The target is a calcineurin-like phosphoesterase domain-containing protein.

Target sequence: MLLHLSDVHFGTERPVCLEAIQRFCNRFKPEVIAISGDLTQRARLPQFIACKMYFEQLGIPYFVVPGNHDIPLYHVWDRFFSPFALYQLFFGSLENTLITEHFYLIGVNTIRRRSHTKGHLSLQQIHEVNEKLIHAPKDKLKIVVSHQPFYTAVKDRHENDCPDLAKLAVQYWGESGLFGLLHGHLHHVAVFDLNQEYQLHLDHPVFEIHAGTATSSRLYRDTPNSFNVLLNDGTIQHYLFDESSKDFVLKV

Starting minibinder: MRPRENFNHENMHVKVYAEPLPDDPRGRYRLTVRLYEDTGDPDDPNARLLKEYSKAGVERDDD

This is the structural model for those sequences.
């Protein structure tokens, strides 16, 4: 079982959501937690500390990528270190891999300092991910994690937020056995089959999986706090936070 | 060595250090964050170290 969290935005986190995630982890014991960026609200040192300490104490392996809120938002004359310095201090490389019992996770950094919301993807990144997929263990679900989505049904958001090379990337990665992608950024819950949406002509689906915000008080419209679960057979589940029970409940 | 930042956070005292890497042609740093028990004195030499995070090869902002 993979737990897909996103947009936790430490600085605006709701304690009741953190407590409910702790109970979920204690009960179901996912083999890995994937966090698709926006670990902090403003890339402040106390926010990174709080985020790191929370995930460390869960006792479950976790896999992270940066979001656009994990770098400083404004130019200040006293800014001394590169924009990713604090992220890298607490979470290491911007692009990692992780092998678990049932999953192979590949992190892709789509964040650029000069791009507020739009994801970016280079040909070199596409190639490097493809090499990882080709050499991946054959018995694992192969998962790419990035902050910005590679597809959305909302026309203006697709052009404004998705990387320009997203279709090319998922064509190559799909041919190399990619199962799916995990994203955040939009604070919206959705699943798409990119084989259909991009007309890739593959013999299998490629799932584009969007998570809402797991813990932030800053909700998008009427989407509650939420997270996703990926079961070992590739089944995708959505859990929504129920304000009356103070717990995440499986959406049926 | 003197910390670059020194402040309280959630019953902990936080010190941040930035040390230039010796003989590094790129002018990179080791960045260290240390979390101490909060004893009421930010300079207490006997405050217990609770946690440390450190990374070498941190670059200056080149923008």
């Amino acid at each position: 079982m993979l737990l897909h969290l996103s947009d936790v935005h430490f600085g605006t986190e709701r304690p009741v959501c953190l407590e409910a995630i702790q109970r979920f982890c204690n009960r179901f014991k996912p083999e890995v937690i994937a966090i698709s960026g926006d670990l902090t609200q403003r890339a402040r040192l106390p926010q990174f500390i709080a985020c790191k300490m929370y995930f460390e104490q869960l006792g479950i392996p976790y896999f992270v990528v940066p979001g656009n809120h994990d770098i400083p938002l404004y130019h200040v004359w006293d800014r001394f270190f590169s924009p990713f310095a604090l992220y890298q201090l607490f979470f290491g490389s911007l692009e990692n891999t992780l092998i678990t019992e049932h999953f192979y996770l590949i992190g892709v950094n789509t964040i650029r300092r000069r791009s507020h919301t739009k994801g970016h993807l280079s040909l070199q990144q596409i190639h490097e991910v493809n090499e990882k997929l080709i050499h991946a263990p054959k018995d694992k679900l192969k998962i790419v994690v990035s902050h910005q989505p590679f597809y959305t049904a909302v026309k203006d958001r697709h052009e404004n937020d998705c990387p320009d090379l997203a279709k090319l990337a998922v064509q190559y990665w799909g041919e190399s056995g990619l199962f799916g992608l995990l994203h955040g950024h939009l604070h919206h819950v959705a699943v798409f089959d990119l084989n259909q949406e991009y007309q890739l002509h593959l013999d299998h689906p490629v799932f584009e999986i969007h998570a809402g915000t797991a813990t932030s008080s800053r909700l998008y419209r009427d989407t509650p706090n939420s997270f996703n679960v990926l079961l070992n057979d590739g089944t995708i589940q959505h859990y929504l936070f129920d304000e009356s029970s103070k717990d995440f409940v499986l959406k049926v | 060595m003197r910390p670059r930042e020194n402040f309280n956070h959630e019953n902990m005292h936080v010190k941040v250090y930035a040390e230039p890497l010796p003989d590094d042609p790129r002018g990179r740093y080791r960045l260290t964050v240390r979390l101490y028990e909060d004893t009421g004195d930010p300079d207490d030499p006997n405050a217990r170290l609770l946690k440390e995070y450190s990374k070498a090869g941190v670059e200056r902002d080149d923008d």

All structures and outcomes here are model predictions, not experimental results.

## Candidate 1

What happens with R4D and L31A, on the binder's first and third strands?

Prediction: The pair scores far below the starting design, which remains the incumbent. Originally, Arg4 lies against target Phe80 and Phe81, and Leu31 against target Phe81 and Leu89. The candidate cannot be placed reliably. Both shorter side chains may leave this hydrophobic patch uncovered, but their effects are not separated.

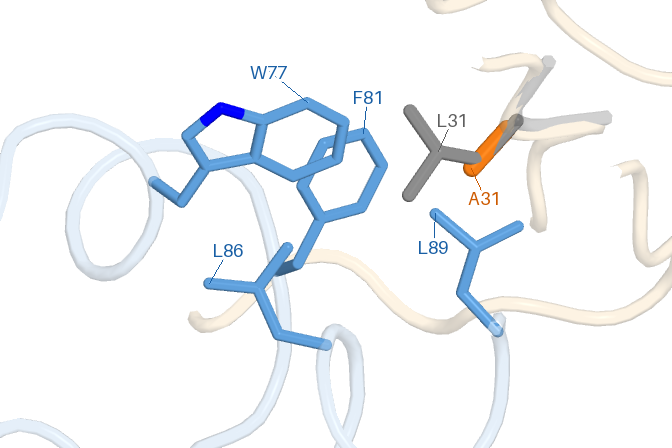
L31A, with the old side chain gray, the new one orange, and target Trp77, Phe81, Leu86 and Leu89 blue. In every panel, a dashed line is a polar contact in that particular model; the text counts only contacts that most of the models share.

## Candidate 2

How do E59P and D61S fare in the binder's tail?

Prediction: Together they are deleterious. Both positions keep their backbone hydrogen bonds, to target Ser82 and Phe80 respectively, but Ser61 lacks Asp61's salt bridge to target Arg113. Despite some added packing in the tail, binder Tyr29, Leu31 and Val58 lose contacts with target Phe80 or Phe81. Either kind of loss could matter.

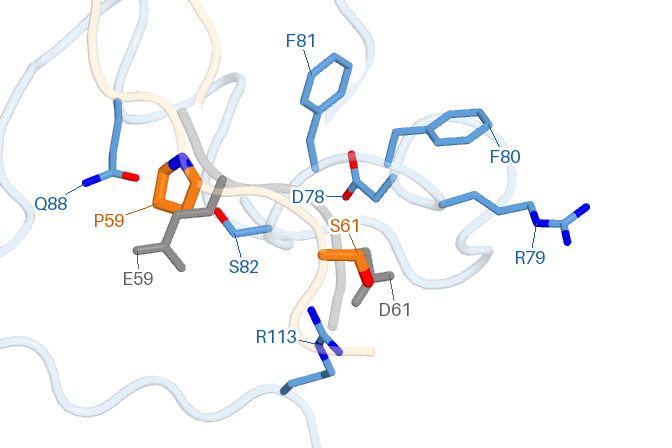
D61S and E59P near target Phe80, Phe81, Ser82 and Arg113.

## Candidate 3

What follows from V33Y on the third strand and E59V in the tail?

Prediction: Binding is expected to be much weaker. In the incumbent, Val33 touches target Leu89, and Glu59 forms a backbone hydrogen bond with target Ser82. No dependable arrangement emerges for the candidate. Tyrosine may be too bulky here, though E59V could also contribute.

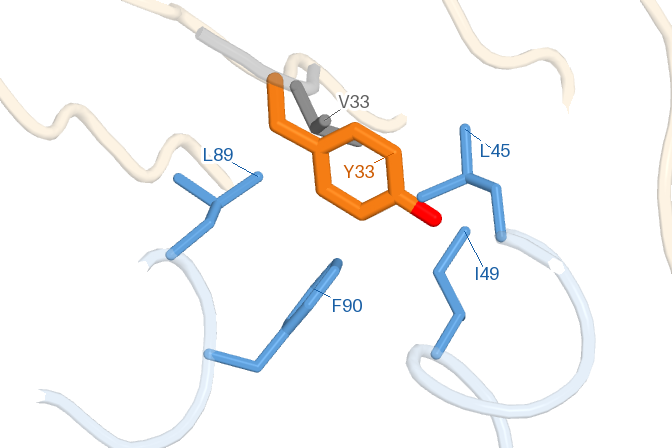
V33Y overlaid on the incumbent's pose, near target Leu45, Ile49, Leu89 and Phe90.

## Candidate 4

What do L35Q and K51Y do on the third and fourth strands?

Prediction: The combination is strongly deleterious. It replaces Leu35, which rests against target Ile49, and Lys51, which pairs with target Glu56. A polar glutamine may suit isoleucine poorly, and tyrosine cannot supply the salt bridge, but the candidate's placement is too uncertain to show new contacts.

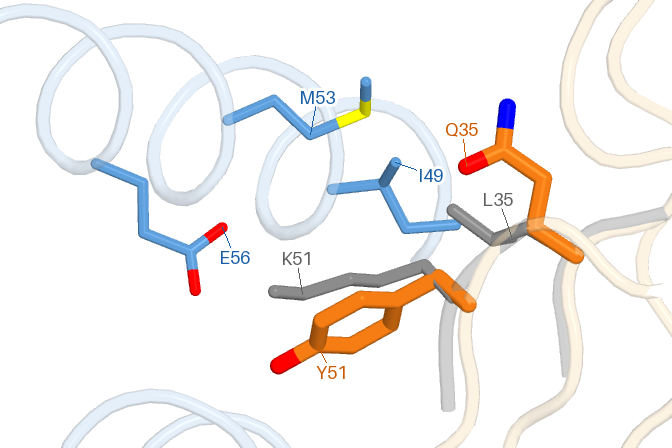
L35Q and K51Y overlaid on the incumbent's pose, beside target Ile49, Met53 and Glu56.

## Candidate 5

How does E10R, a charge reversal in a binder loop, compare?

Prediction: It is neutral and is not kept. Glu10 has no steady partner, whereas Arg10 forms a salt bridge with target Glu13. The cost of drawing both charges away from water may offset their attraction.

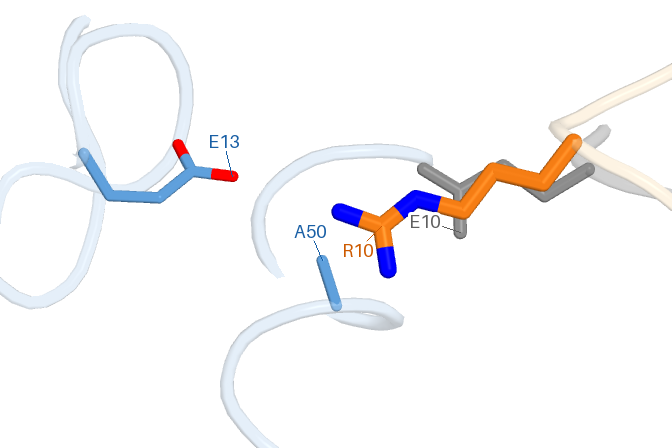
E10R with target Glu13 and Ala50.

## Candidate 6

What is the effect of Y53R on the fourth strand?

Prediction: This candidate scores far below the incumbent. Tyr53 sits against target Lys52 and Phe90 and hydrogen-bonds to Glu56. With arginine, the model finds no convincing complex. Although arginine could in principle pair with that glutamate, the site appears to need the ring's packing.

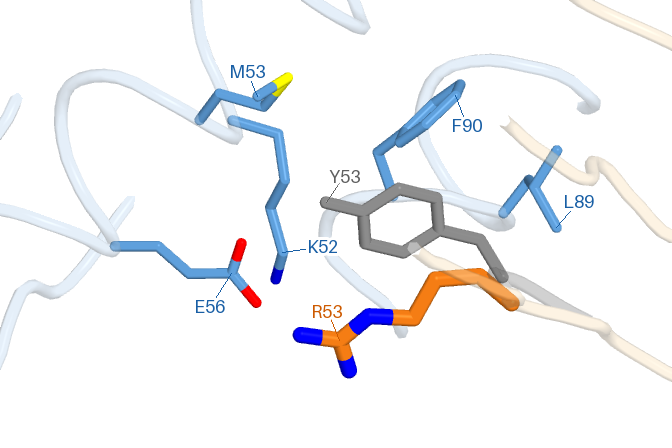
Y53R overlaid on the incumbent's pose, near target Lys52, Glu56 and Phe90.

## Candidate 7

What does H9F do on the first strand?

Prediction: The mutation is beneficial, and this candidate becomes the incumbent. His9 touches only target Pro46, while Phe9 also reaches Ile49 and Ala50 on the same helix. A nonpolar ring probably matches this hydrophobic surface better than polar histidine does. Elsewhere, binder Asp61 gains contact with target Arg79.

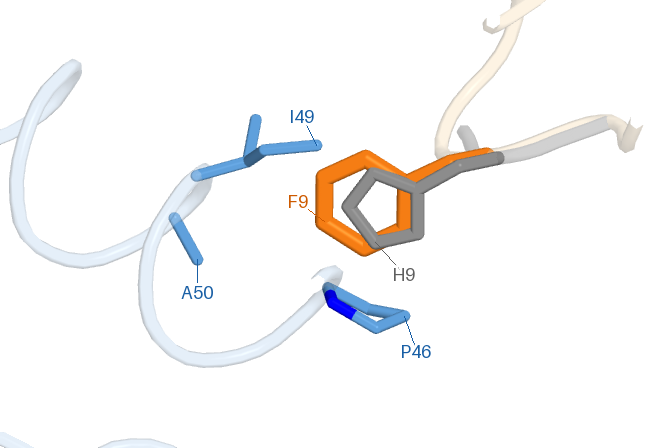
H9F beside target Pro46, Ile49 and Ala50.

## Candidate 8

How does the tail respond to D61Y?

Prediction: The design is predicted to bind more weakly than the incumbent. Asp61 forms salt bridges with target Arg79 and Arg113. Tyr61 loses both, while keeping the backbone hydrogen bond to target Phe80 and spreading over Arg79, Phe80, Phe81 and Pro83. Broader packing apparently does not replace the negative charge.

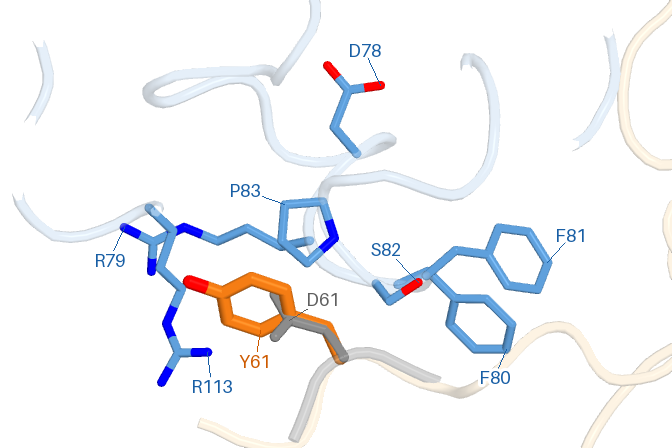
D61Y among target Arg79, Phe80, Phe81, Pro83 and Arg113.

## Candidate 9

What if R4Y, on the first strand, accompanies D61Y?

Prediction: The pair scores below the incumbent. Tyr4 contacts target Trp77 and Phe81, whereas Arg4 touches Phe80. Tyr61 hydrogen-bonds to target Arg113 but again lacks the salt bridges, and binder Tyr29 and Arg60 lose contact with target Phe80. D61Y is deleterious alone, and R4Y does not rescue it.

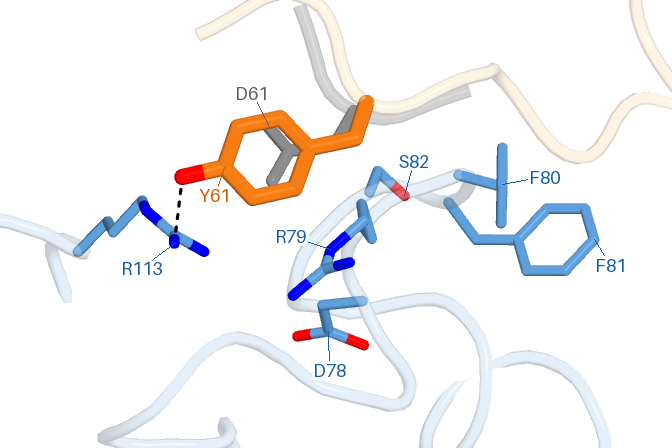
D61Y with target Asp78, Arg79, Phe80, Phe81 and Arg113.

## Candidate 10

What comes of E5G on the first strand?

Prediction: The change is neutral, so the incumbent stays. Glu5 only grazes target Leu45, and Gly5 makes no lasting contact. This side chain seems to add little to the interface.

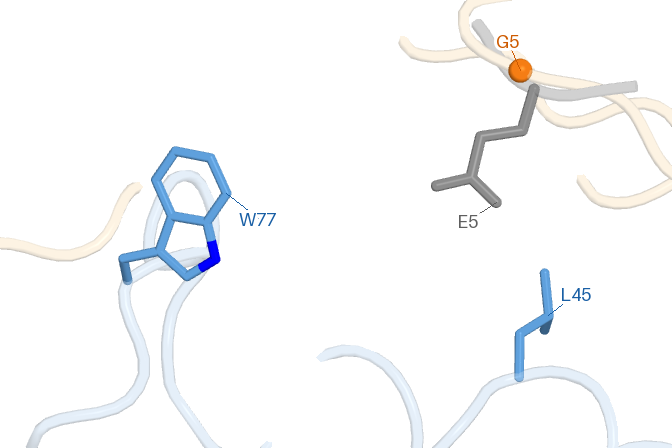
E5G near target Leu45 and Trp77.

## Candidate 11

How does the loop mutation E10R fare with K55L on the fourth strand?

Prediction: Tighter binding is predicted, and both mutations pass into the new incumbent. Arg10 again pairs with target Glu13. Leu55 contacts target Gln88 and Leu89, as Lys55 does, while binder Lys51 and Tyr53 lose their polar links to target Glu56. Because E10R alone is neutral in the starting design, the gain may come from leucine's more hydrophobic fit against target Leu89, although K55L is not tested alone.

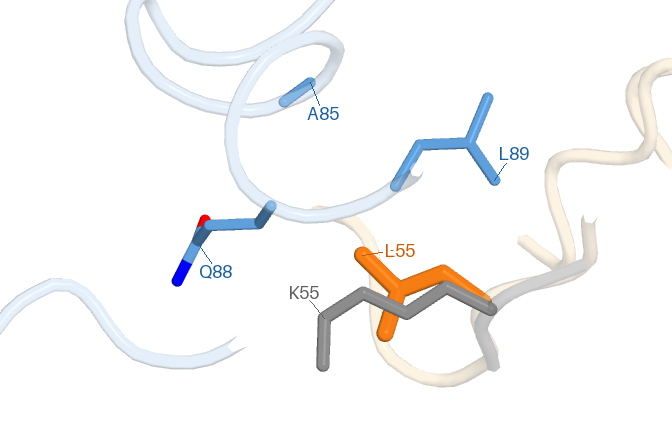
K55L beside target Ala85, Gln88 and Leu89.

## Candidate 12

What about F7R and M12W, on the first and second strands?

Prediction: This combination is deleterious. Phe7 covers target Leu45 and Pro46, but Arg7 finds no stable partner. Trp12 keeps Met12's contact with target Met53 and adds Ile49, and binder Lys51 also reaches that methionine. Losing the phenylalanine plausibly outweighs these additions, though neither mutation is isolated.

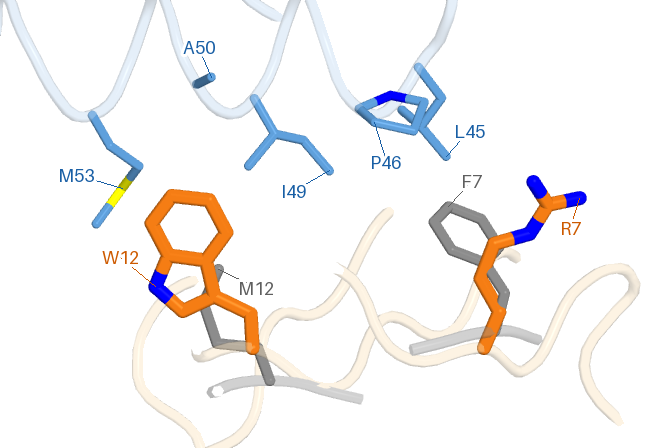
M12W and F7R near target Leu45, Pro46, Ile49 and Met53.

## Candidate 13

What results from R4F and L55F, on the first and fourth strands?

Prediction: The candidate scores about level with the incumbent and is not adopted. Beyond the old contacts, Phe4 reaches target Trp77 and Phe81, and Phe55 reaches target Gly92. Other packing shifts: binder Val33 trades target Leu45 for Phe90, and binder Tyr53 leaves target Leu89. Gains and losses may cancel.

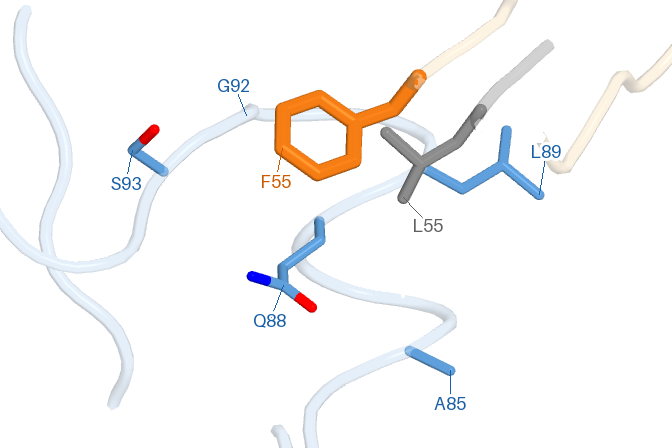
L55F with target Gln88, Leu89 and Gly92.

## Candidate 14

What does D63A do at the binder's last residue?

Prediction: It is neutral, and Asp63 stays. The aspartate forms salt bridges with target Arg79, Arg113 and Arg114, while alanine merely brushes target Tyr74 and Arg113. The contacts do not explain why so little changes; ion pairs at a mobile chain end may be worth little.

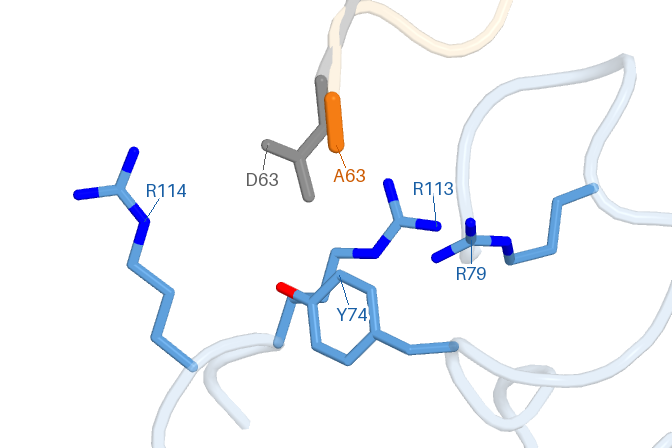
D63A among target Tyr74, Arg79, Arg113 and Arg114.

## Candidate 15

How do F9D and V58S, on the first and fourth strands, compare with the incumbent?

Prediction: They score far below it. Asp9 retains target Pro46 but loses Phe9's contacts with Ile49 and Ala50. Ser58 exchanges Val58's packing against target Phe81 for contact with Ala85 and a hydrogen bond to the Ser82 backbone. Binder Arg4 and Arg60 also leave target Phe80, and binder Asp61 loses its bridge to target Arg79. Polar residues probably suit these hydrophobic patches poorly, though each mutation's share is unknown.

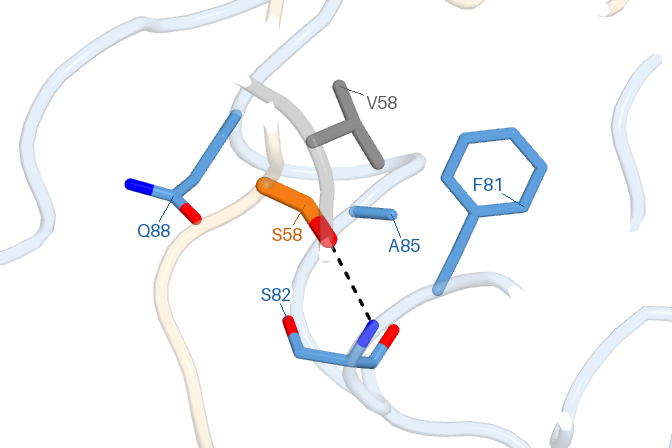
V58S near target Phe81, Ser82, Ala85 and Gln88.

## Candidate 16

What happens with N8D on the first strand?

Prediction: Modelled binding is essentially unchanged, and the mutation is not kept. Neither Asn8 nor Asp8 steadily contacts the target, which probably explains why the charge matters little.

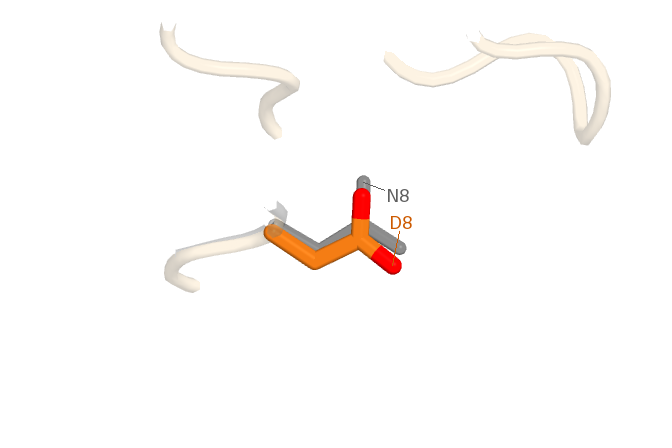
N8D, with no target residue close enough to draw.

## The final design

The best design carries H9F, E10R and K55L. It scores far above the start, with a confidently predicted interface.

Final sequence: MRPRENFNFRNMHVKVYAEPLPDDPRGRYRLTVRLYEDTGDPDDPNARLLKEYSLAGVERDDD

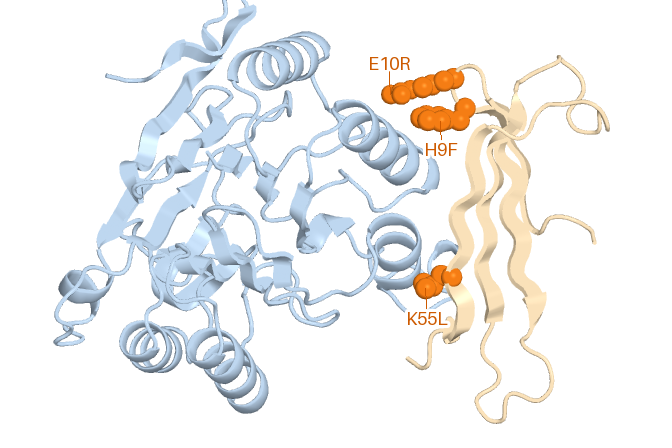
The final complex, with the target pale blue, the binder pale orange, and side chains that differ from the start as orange spheres.

The predictions favor a hydrophobic sheet face against the target's helices. Binder Phe7 and Phe9, with Met12, Val14 and Leu35, cover the stretch from target Leu45 to Met53. Binder Leu31, Val33 and Leu55 supply aliphatic side chains around target Leu89, aromatic Tyr53 meets target Phe90, and Val58 covers target Phe81.

In the tail, they favor backbone hydrogen bonds to target Phe80 and Ser82, with an acidic residue at binder position 61 facing target Arg79 and Arg113. Binder positions 5, 8, 10 and 63 tolerate the mutations tried.

The changes to avoid are arginine at binder position 53 and tyrosine at 61. On the weaker evidence of paired mutations, the predictions also disfavor polar residues at 7, 9, 35 and 58, a smaller side chain at 31, and a bulky one at 33.